Q: The target is a HicB-like antitoxin domain-containing protein from Chloroflexota.

Target sequence: MEFPALIDGEDGAFGVVFPDIPGVAAMGNTVEEALRNAEDALKDYAIETEVDGEELACPSPMQSVEVPEGSRVVSVSLVLPEVKVS

Starting antibody Fv, with each chain numbered sequentially: VH: QVQLQQPGAELVKPGASVKLSCKASGYSFTFFFMNWVKQRPGQGLEWIGNILSYNGYTHYNEKFKNKATLTVDTSSSTAYMQLSSLTSDDSAVYYCANLYGEKSYWGQGTLVTVSA VL: DIVMTQAAPSVPVTPGESVSISCRSSKSVVSSSGTSLLYWFLQRPGQSPQLLIYRATNRLSGVPDRFSGSGSGTAFTLRISRVEAEDVGVYYCLQNLRLRYTFGAGTKLELK

Predicted structure:
């Protein structure tokens, strides 16, 4: 699954938010680090949502996302992890 | 440079409310959580909660869920925390703070004194 | 929520000695990618807290190399070799897994 994400900042301080998932965000020193942390946050969201028995948010089309001045829209992949059986 | 500006002090009466401000500059405010931290004199740091400017999403420490209300004004790059039903236990320094990857920015703190 | 425990409320030290400050979490503070989201702060008297160590082991630029962080998962240590007078203050650990922050109660470093 591919979620739109918004990134803004400068070296040492990048923030990433997900328009479709209000409680998920990430930060990093570089764009690359911030996006890796965003992937981790998205995986954590997916694990918690599956454990709670809730449905994952549906990704919006990239062109429908409002992009604030100074920010960029990017795509962040969610690779669904296997849920451990206990 | 990133700066978080807070008023130095607030003197308030028991039972009243106070609204503390934290004005951010030197970075894009929208995509970062603003954290609020309480420190009573001679005591440790307690996390109150945070707010994401992008969409107003909040996390609260359970202890402060009925005491603090976090808001933002994105147009002025200012975060707010309202403290309600003030008692002497609320007398403390209140910091706003951000942690960005390897960076950490703290306001100088607002000393709230609750006194009749 | 994750409780952060710093067992020693204070540590007396003579300048030139080495000390270790412990921090334990009630649950793992490791992200999905294996990063320990554990931070060490120093608060000197009358000042705001300042970051020393990020992600358990990484010394912030400008922090003296006598400071080092170690540990993973639930148990962490800040080591200060050859303590100097300027190192006096309160040391806090912080975790921020899933953007929910928890501080330890603090460990005060005091000169004997």
């Amino acid at each position: 699954m591919e979620f739109p994400a918004l990134i803004d900042g400068e070296d040492g301080a990048f923030g990433v938010v997900f328009p479709d998932i209000p409680g998920v965000a990430a930060m990093g020193n570089t764009v690359e680090e911030a996006l890796r942390n965003a992937e981790d946050a998205l995986k954590d969201y997916a694990i918690e949502t599956e454990v709670d028995g809730e449905e994952l948010a549906c990704p919006s089309p990239m062109q429908s996302v409002e992009v604030p001045e100074g920010s960029r829209v990017v795509s962040v992949s969610l690779v669904l992890p296997e849920v451990k059986v206990s | 440079q990133v700066q978080l500006q807070q008023p130095g002090a607030e003197l308030v009466k028991p039972g009243a409310s106070v609204k503390l401000s934290c004005k951010a500059s030197g970075y894009s405010f929208t995509f970062f959580f603003m954290n609020w931290v309480k420190q009573r004199p001679g005591q440790g740091l307690e996390w109150i909660g945070n707010i994401l400017s992008y969409n107003g999403y909040t996390h609260y420490n359970e202890k402060f869920k009925n005491k603090a209300t976090l808001t933002v004004d994105t147009s002025s790059s200012t975060a707010y925390m309202q403290l309600s039903s003030l008692t002497s236990d609320d007398s403390a320094v209140y910091y706003c703070a951000n942690l960005y990857g390897e960076k950490s920015y703290w306001g100088q703190g607002t000393l709230v004194t609750v006194s009749a | 929520d994750i409780v952060m425990t710093q067992a020693a409320p204070s540590v007396p030290v003579t300048p030139g000695e080495s000390v270790s400050i412990s921090c334990r979490s009630s649950k793992s503070v490791v992200s999905s990618s294996g990063t320990s989201l554990l931070y060490w702060f120093l608060q000197r008297p009358g000042q705001s807290p300042q970051l020393l160590i990020y992600r358990a082991t990484n010394r912030l630029s400008g922090v003296p190399d006598r400071f080092s962080g170690s540990g993973s998962g639930t148990a962490f240590t800040l080591r200060i070799s050859r303590v100097e007078a300027e190192d006096v203050g309160v040391y806090y650990c912080l975790q921020n897994l899933r953007l929910r922050y928890t501080f330890g109660a603090g460990t005060k470093l005091e000169l004997k």

A: All structures and binding effects discussed here are predicted, not measured.

Q: The first trial is heavy Tyr57→Asp. The tyrosine rests against target Pro22 and Gly23. What happens?

A: The replacement is predicted to impair binding. Aspartate keeps both contacts and hydrogen-bonds to the target Gly23 backbone, but heavy Asn55 loses its bond to the target Pro22 backbone. The new bond may not repay losing that one and the ring.

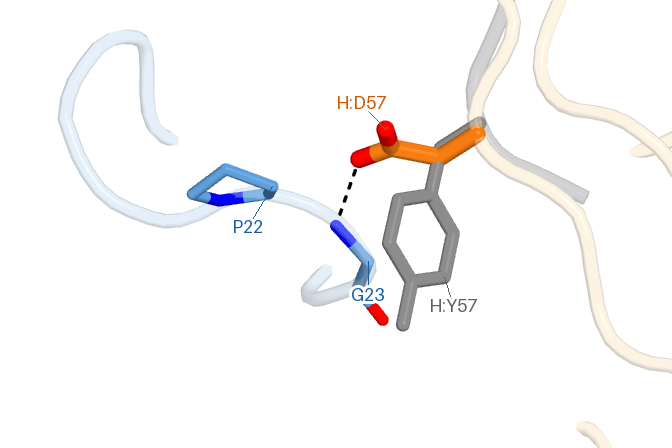
Heavy Tyr57→Asp beside target Pro22 and Gly23, with the old side chain gray, the new one orange and target residues blue. Each close-up shows one of several predicted models, with close polar atoms joined by dashes; only those that persist from model to model count as bonds in the text.

Q: What about heavy Ser28→Gln, Phe31→Gly and Glu102→Ile? Ser28 hydrogen-bonds to target Asp8 and Glu102 to target Asn29, while Phe31 covers a patch including target Leu6, Ile7, Gly15 and Val17.

A: This design scores far below the incumbent. Gln28 bonds to the target Glu69 backbone instead, Ile102 makes backbone bonds to target Gly12 and Asn29, and Gly31 hardly reaches the patch. Uncovering that largely hydrophobic surface is a likely cost, though the trial does not isolate it.

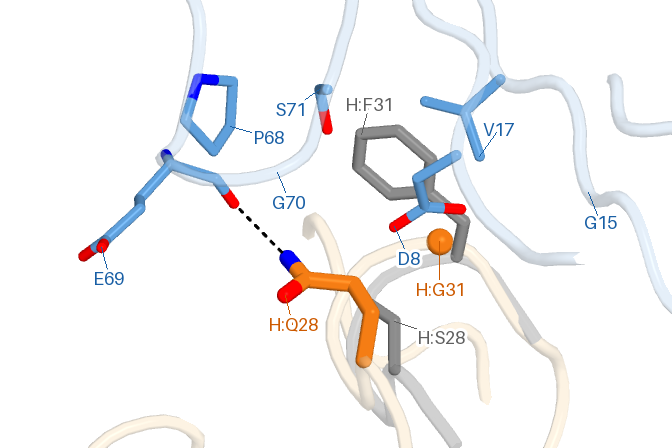
Heavy Phe31→Gly and Ser28→Gln with target Asp8, Gly15, Val17 and Glu69.

Q: Next are heavy Phe32→His, heavy Asn55→Val and light Ser32→Thr. Phe32 lies against target Ala13, Phe14, Gly15 and Met27; Asn55 bonds to target Pro22, and Ser32 to target Asp44.

A: Together they are computed to be unfavorable. Histidine only grazes the surface, valine touches Pro22 without the bond, and threonine bonds to target Asp40 instead. Looser packing and the missing bond may both contribute.

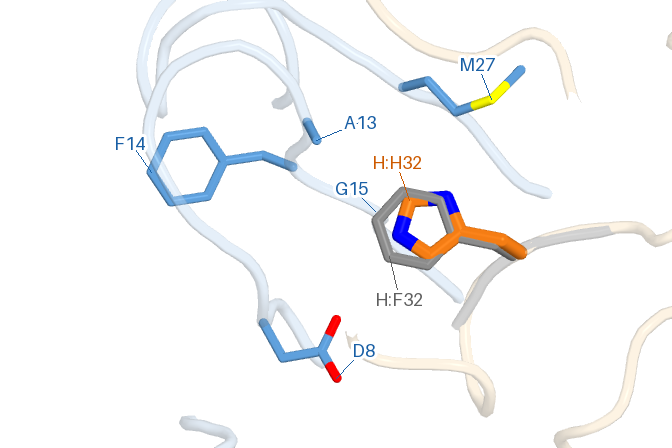
Heavy Phe32→His with target Ala13, Phe14, Gly15 and Met27.

Q: How do heavy Leu52→Phe, heavy Tyr57→Asp and light Leu99→Asn fare? The leucines contact target Val17 and Ala25 respectively, and the tyrosine target Pro22 and Gly23.

A: This is expected to be a much weaker binder. No reliable bound arrangement emerges, so contacts cannot explain why.

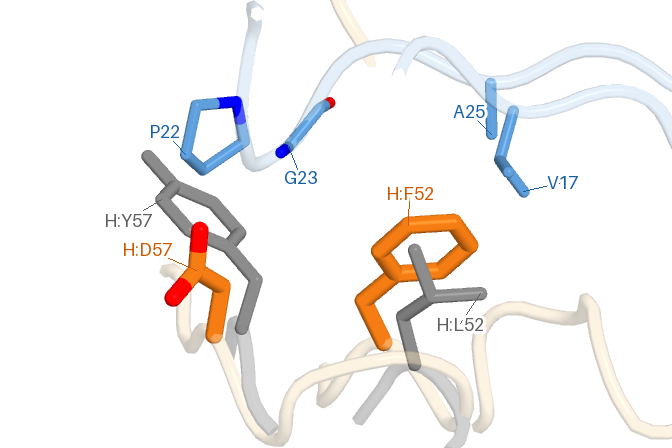
Heavy Leu52→Phe and Tyr57→Asp with target Val17, Pro22, Gly23 and Ala25.

Q: And heavy Phe33→Tyr, where the ring sits against target Ala25?

A: It is predicted to improve binding and joins the incumbent. Tyrosine keeps that contact and hydrogen-bonds to the target Gly23 backbone, while heavy Leu52 also reaches Ala25. The hydroxyl probably adds a polar anchor without sacrificing the ring's fit.

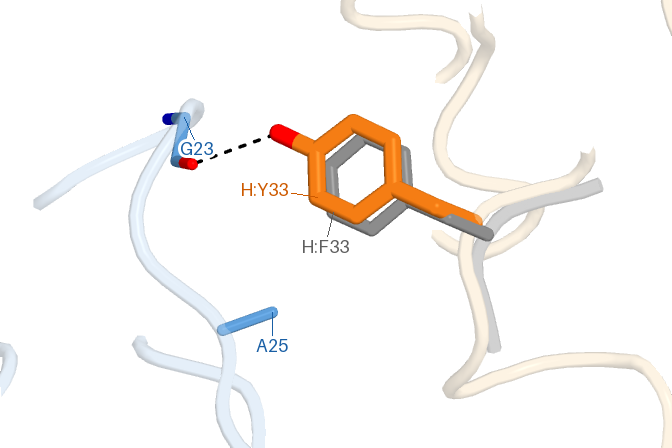
Heavy Phe33→Tyr with target Gly23 and Ala25.

Q: What of heavy Thr30→Arg, Asn55→Asp and Lys103→Asn? Thr30 has no lasting contact, Asn55 bonds to the target Pro22 backbone, and Lys103 skims target Asp11, Gly12 and Asn29.

A: The combination scores above the incumbent, and all three carry forward. Arg30 forms a salt bridge with target Asp8 and bonds to the target Glu69 backbone. Asp55 bonds to the target Gly23 backbone, and Asn103 meets target Met27. The new charge pair plausibly helps, but credit cannot be separated.

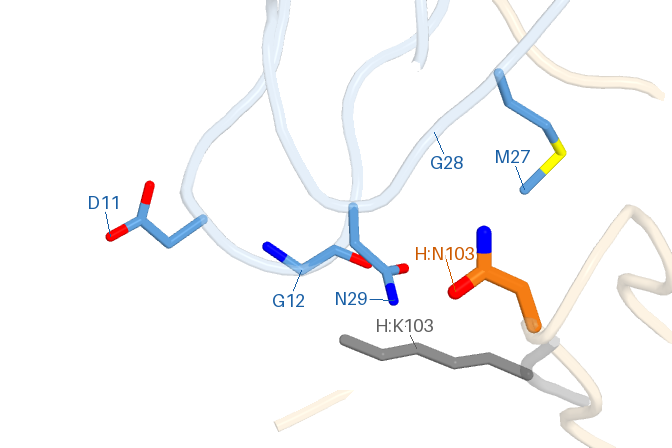
Heavy Lys103→Asn with target Asp11, Gly12, Met27 and Asn29.

Q: Heavy Tyr54 spans target Leu6, Val17 and Pro19. What does Tyr54→Met do?

A: It is computed to be strongly unfavorable. Methionine retains only Val17, suggesting that a narrow, flexible chain cannot cover this nonpolar surface as a ring does.

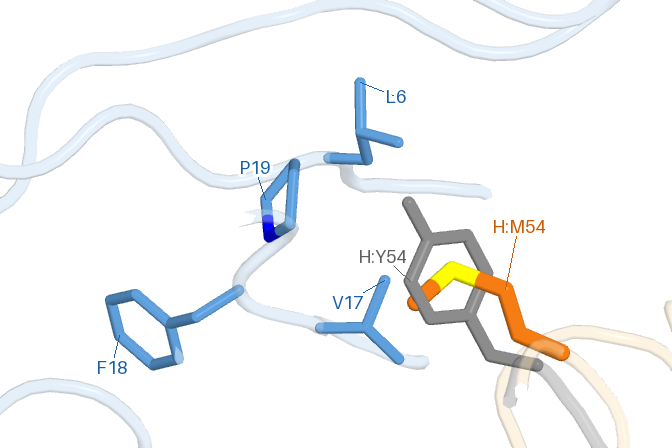
Heavy Tyr54→Met with target Leu6, Val17 and Pro19.

Q: And light Ser36→Thr, at a position with no persistent target contact?

A: Predicted binding is essentially unchanged, so serine stays. Threonine does not engage the target either, which probably explains the indifference.

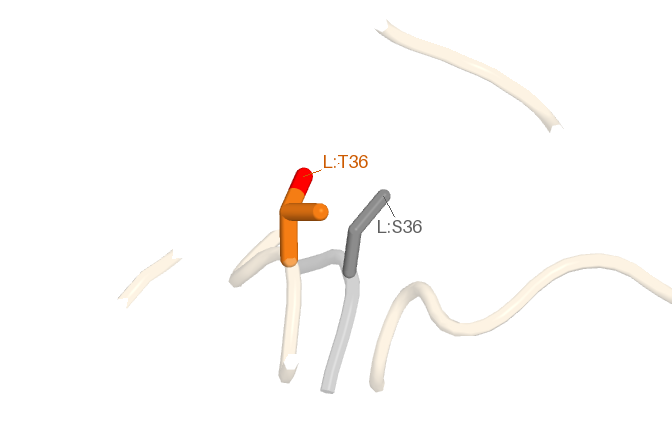
Light Ser36→Thr, with no target residue near enough to draw.

Q: Light Ser32 hydrogen-bonds to target Asp44 through both backbone and side chain. What follows from Ser32→Gly?

A: It scores about level with the incumbent and is not adopted. The backbone bond survives, while the side-chain bond goes, as does the bond from light Ser33 to target Asp40. Those bonds seem to add little, perhaps because water can substitute.

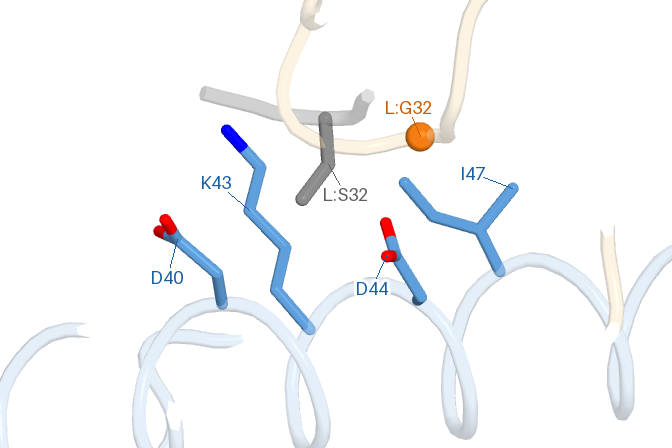
Light Ser32→Gly with target Asp40, Lys43 and Asp44.

Q: Now consider heavy Gly26→Asn, heavy Phe31→Lys and light Arg98→Tyr. Gly26 has no stable contact, Phe31 covers the patch around target Leu6 and Val17, and Arg98 forms a salt bridge with target Glu48.

A: They are predicted to impair binding severely. Lys31 lies along the patch and pairs with target Asp8, Asn26 brushes target Ala13, and Tyr98 trades the salt bridge for contact with target Asp44. Heavy Arg30 and Phe32 also lose contacts. Placing a charge on nonpolar surface may cost more than the pairing returns, though the other replacements could share responsibility.

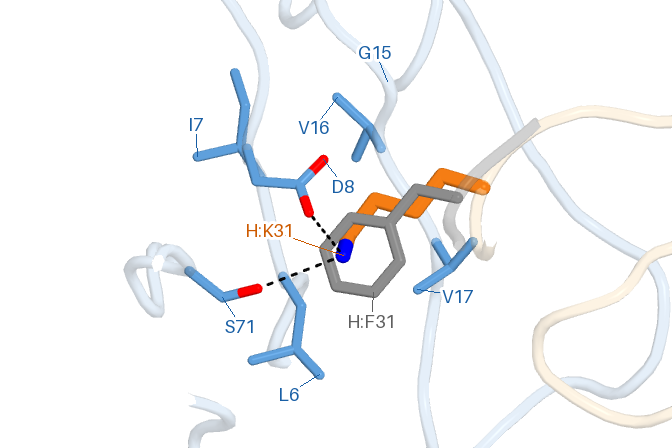
Heavy Phe31→Lys with target Leu6, Asp8, Val17 and Ser71.

Q: What about heavy Arg30→Tyr, Phe31→Leu and Asp55→His? Arg30 holds target Asp8 and Glu69, Phe31 its usual patch, and Asp55 the target Gly23 backbone.

A: A far weaker binder is expected. Tyr30 leans on target Pro68 without a salt bridge, Leu31 keeps only target Gly15, and His55 bonds to the target Phe18 backbone. Lost charge pairing and reduced coverage are plausible causes.

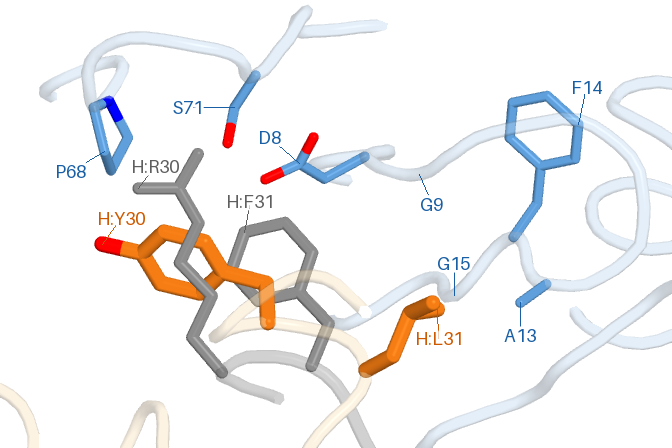
Heavy Phe31→Leu and Arg30→Tyr with target Asp8, Gly15 and Pro68.

Q: How about heavy Tyr27→Leu, heavy Tyr105→Lys and light Ser31→Thr? Tyr27 grazes target Ala13, Tyr105 has no consistent contact, and Ser31 just reaches target Asp44.

A: The design scores below the incumbent. Leu27 meets target Glu10, Lys105 stays unengaged, and Thr31 skims target Asp40. Heavy Phe32 loses target Ala13, Phe14 and Gly15, so its loop may have shifted.

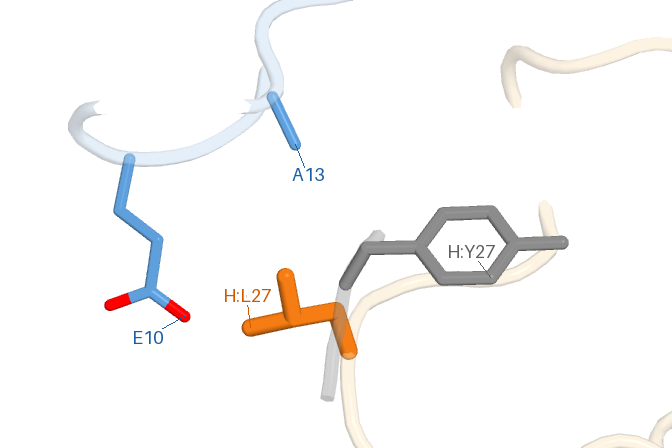
Heavy Tyr27→Leu with target Glu10 and Ala13.

Q: Next are heavy Phe32→Ser, heavy Tyr100→Met and light Ser32→Gly. Both rings touch target Met27, Phe32 also covers target Ala13 through Gly15, and the serine bonds to target Asp44.

A: The set is computed to be favorable and carries forward. Heavy Ser32 and Met100 both contact Met27, and light Gly32 keeps the backbone bond to Asp44. Heavy Ser28 gains a backbone-to-backbone bond with target Ala13, although light Arg98 loses its salt bridge to target Glu48. Since the glycine is neutral alone, the slimmer heavy side chains may help by letting the loop settle closer.

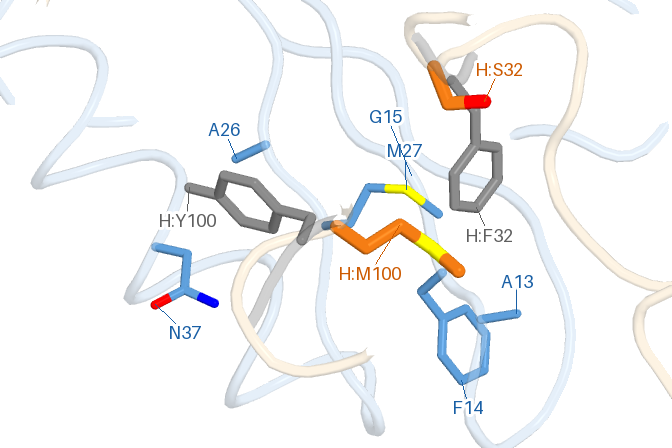
Heavy Phe32→Ser and Tyr100→Met with target Ala13, Phe14, Gly15 and Met27.

Q: What do heavy Tyr33→His, Asp55→Glu and Tyr57→Arg do? Tyr33 and Asp55 bond to the target Gly23 backbone, and Tyr57 rests on target Pro22 and Gly23.

A: They are predicted to impair binding. Glu55 preserves its bond, but His33 loses its own and scarcely reaches the target, while Arg57 keeps only Pro22. A looser fit around Gly23 is the likely cost.

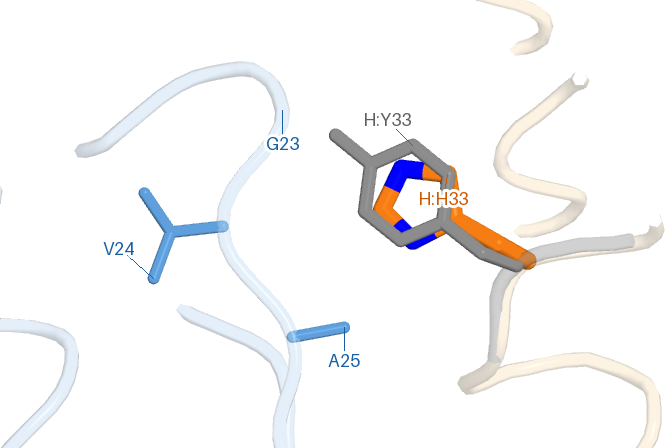
Heavy Tyr33→His with target Gly23, Val24 and Ala25.

Q: Heavy Glu102 bonds to target Asn37 and sits against the like-charged target Glu33. What about Glu102→Lys?

A: Binding is expected to stay about the same, and glutamate remains. Lysine forms a salt bridge with Glu33 but gives up the Asn37 bond, so the effects may cancel.

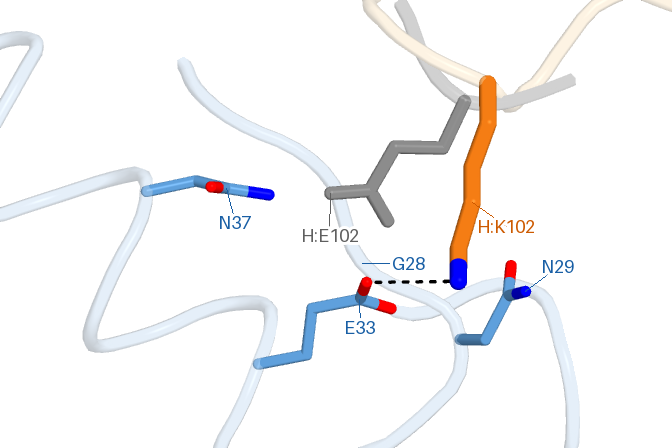
Heavy Glu102→Lys with target Glu33 and Asn37.

Q: Which design is best overall?

A: The incumbent, which is expected to be a much stronger binder than the start. It carries heavy Thr30→Arg, Phe32→Ser, Phe33→Tyr, Asn55→Asp, Tyr100→Met and Lys103→Asn, plus light Ser32→Gly.

Final sequence: VH: QVQLQQPGAELVKPGASVKLSCKASGYSFRFSYMNWVKQRPGQGLEWIGNILSYDGYTHYNEKFKNKATLTVDTSSSTAYMQLSSLTSDDSAVYYCANLMGENSYWGQGTLVTVSA VL: DIVMTQAAPSVPVTPGESVSISCRSSKSVVSGSGTSLLYWFLQRPGQSPQLLIYRATNRLSGVPDRFSGSGSGTAFTLRISRVEAEDVGVYYCLQNLRLRYTFGAGTKLELK

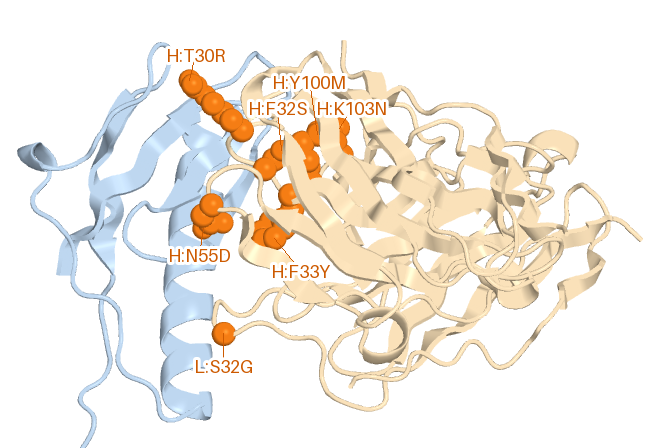
The final complex, with the target pale blue, the binder pale orange and side chains that differ from the start as orange spheres.

Q: What does this target want from a binder?

A: The predictions favor aromatic rings at heavy 31 and 54 over target Leu6 and Val17, with the cleanest evidence for Tyr54. Around target Gly23, they favor backbone hydrogen bonds from heavy Tyr33 and Asp55, flanked by heavy Leu52 and Tyr57. They also favor heavy Arg30 against target Asp8 and slimmer residues at heavy 32 and 100 beside target Met27, though these, like Asp55, are supported only in combinations.

The light chain meets acidic surface, with Gly32 and Ser33 at target Asp44 and Arg98 at target Glu48 and Asp52. Light 32 accepts serine or glycine, and heavy 102 either charge. The predictions discourage giving up the rings at heavy 31, 54 and 57, or assuming that a new hydrogen bond or salt bridge helps regardless of what it displaces.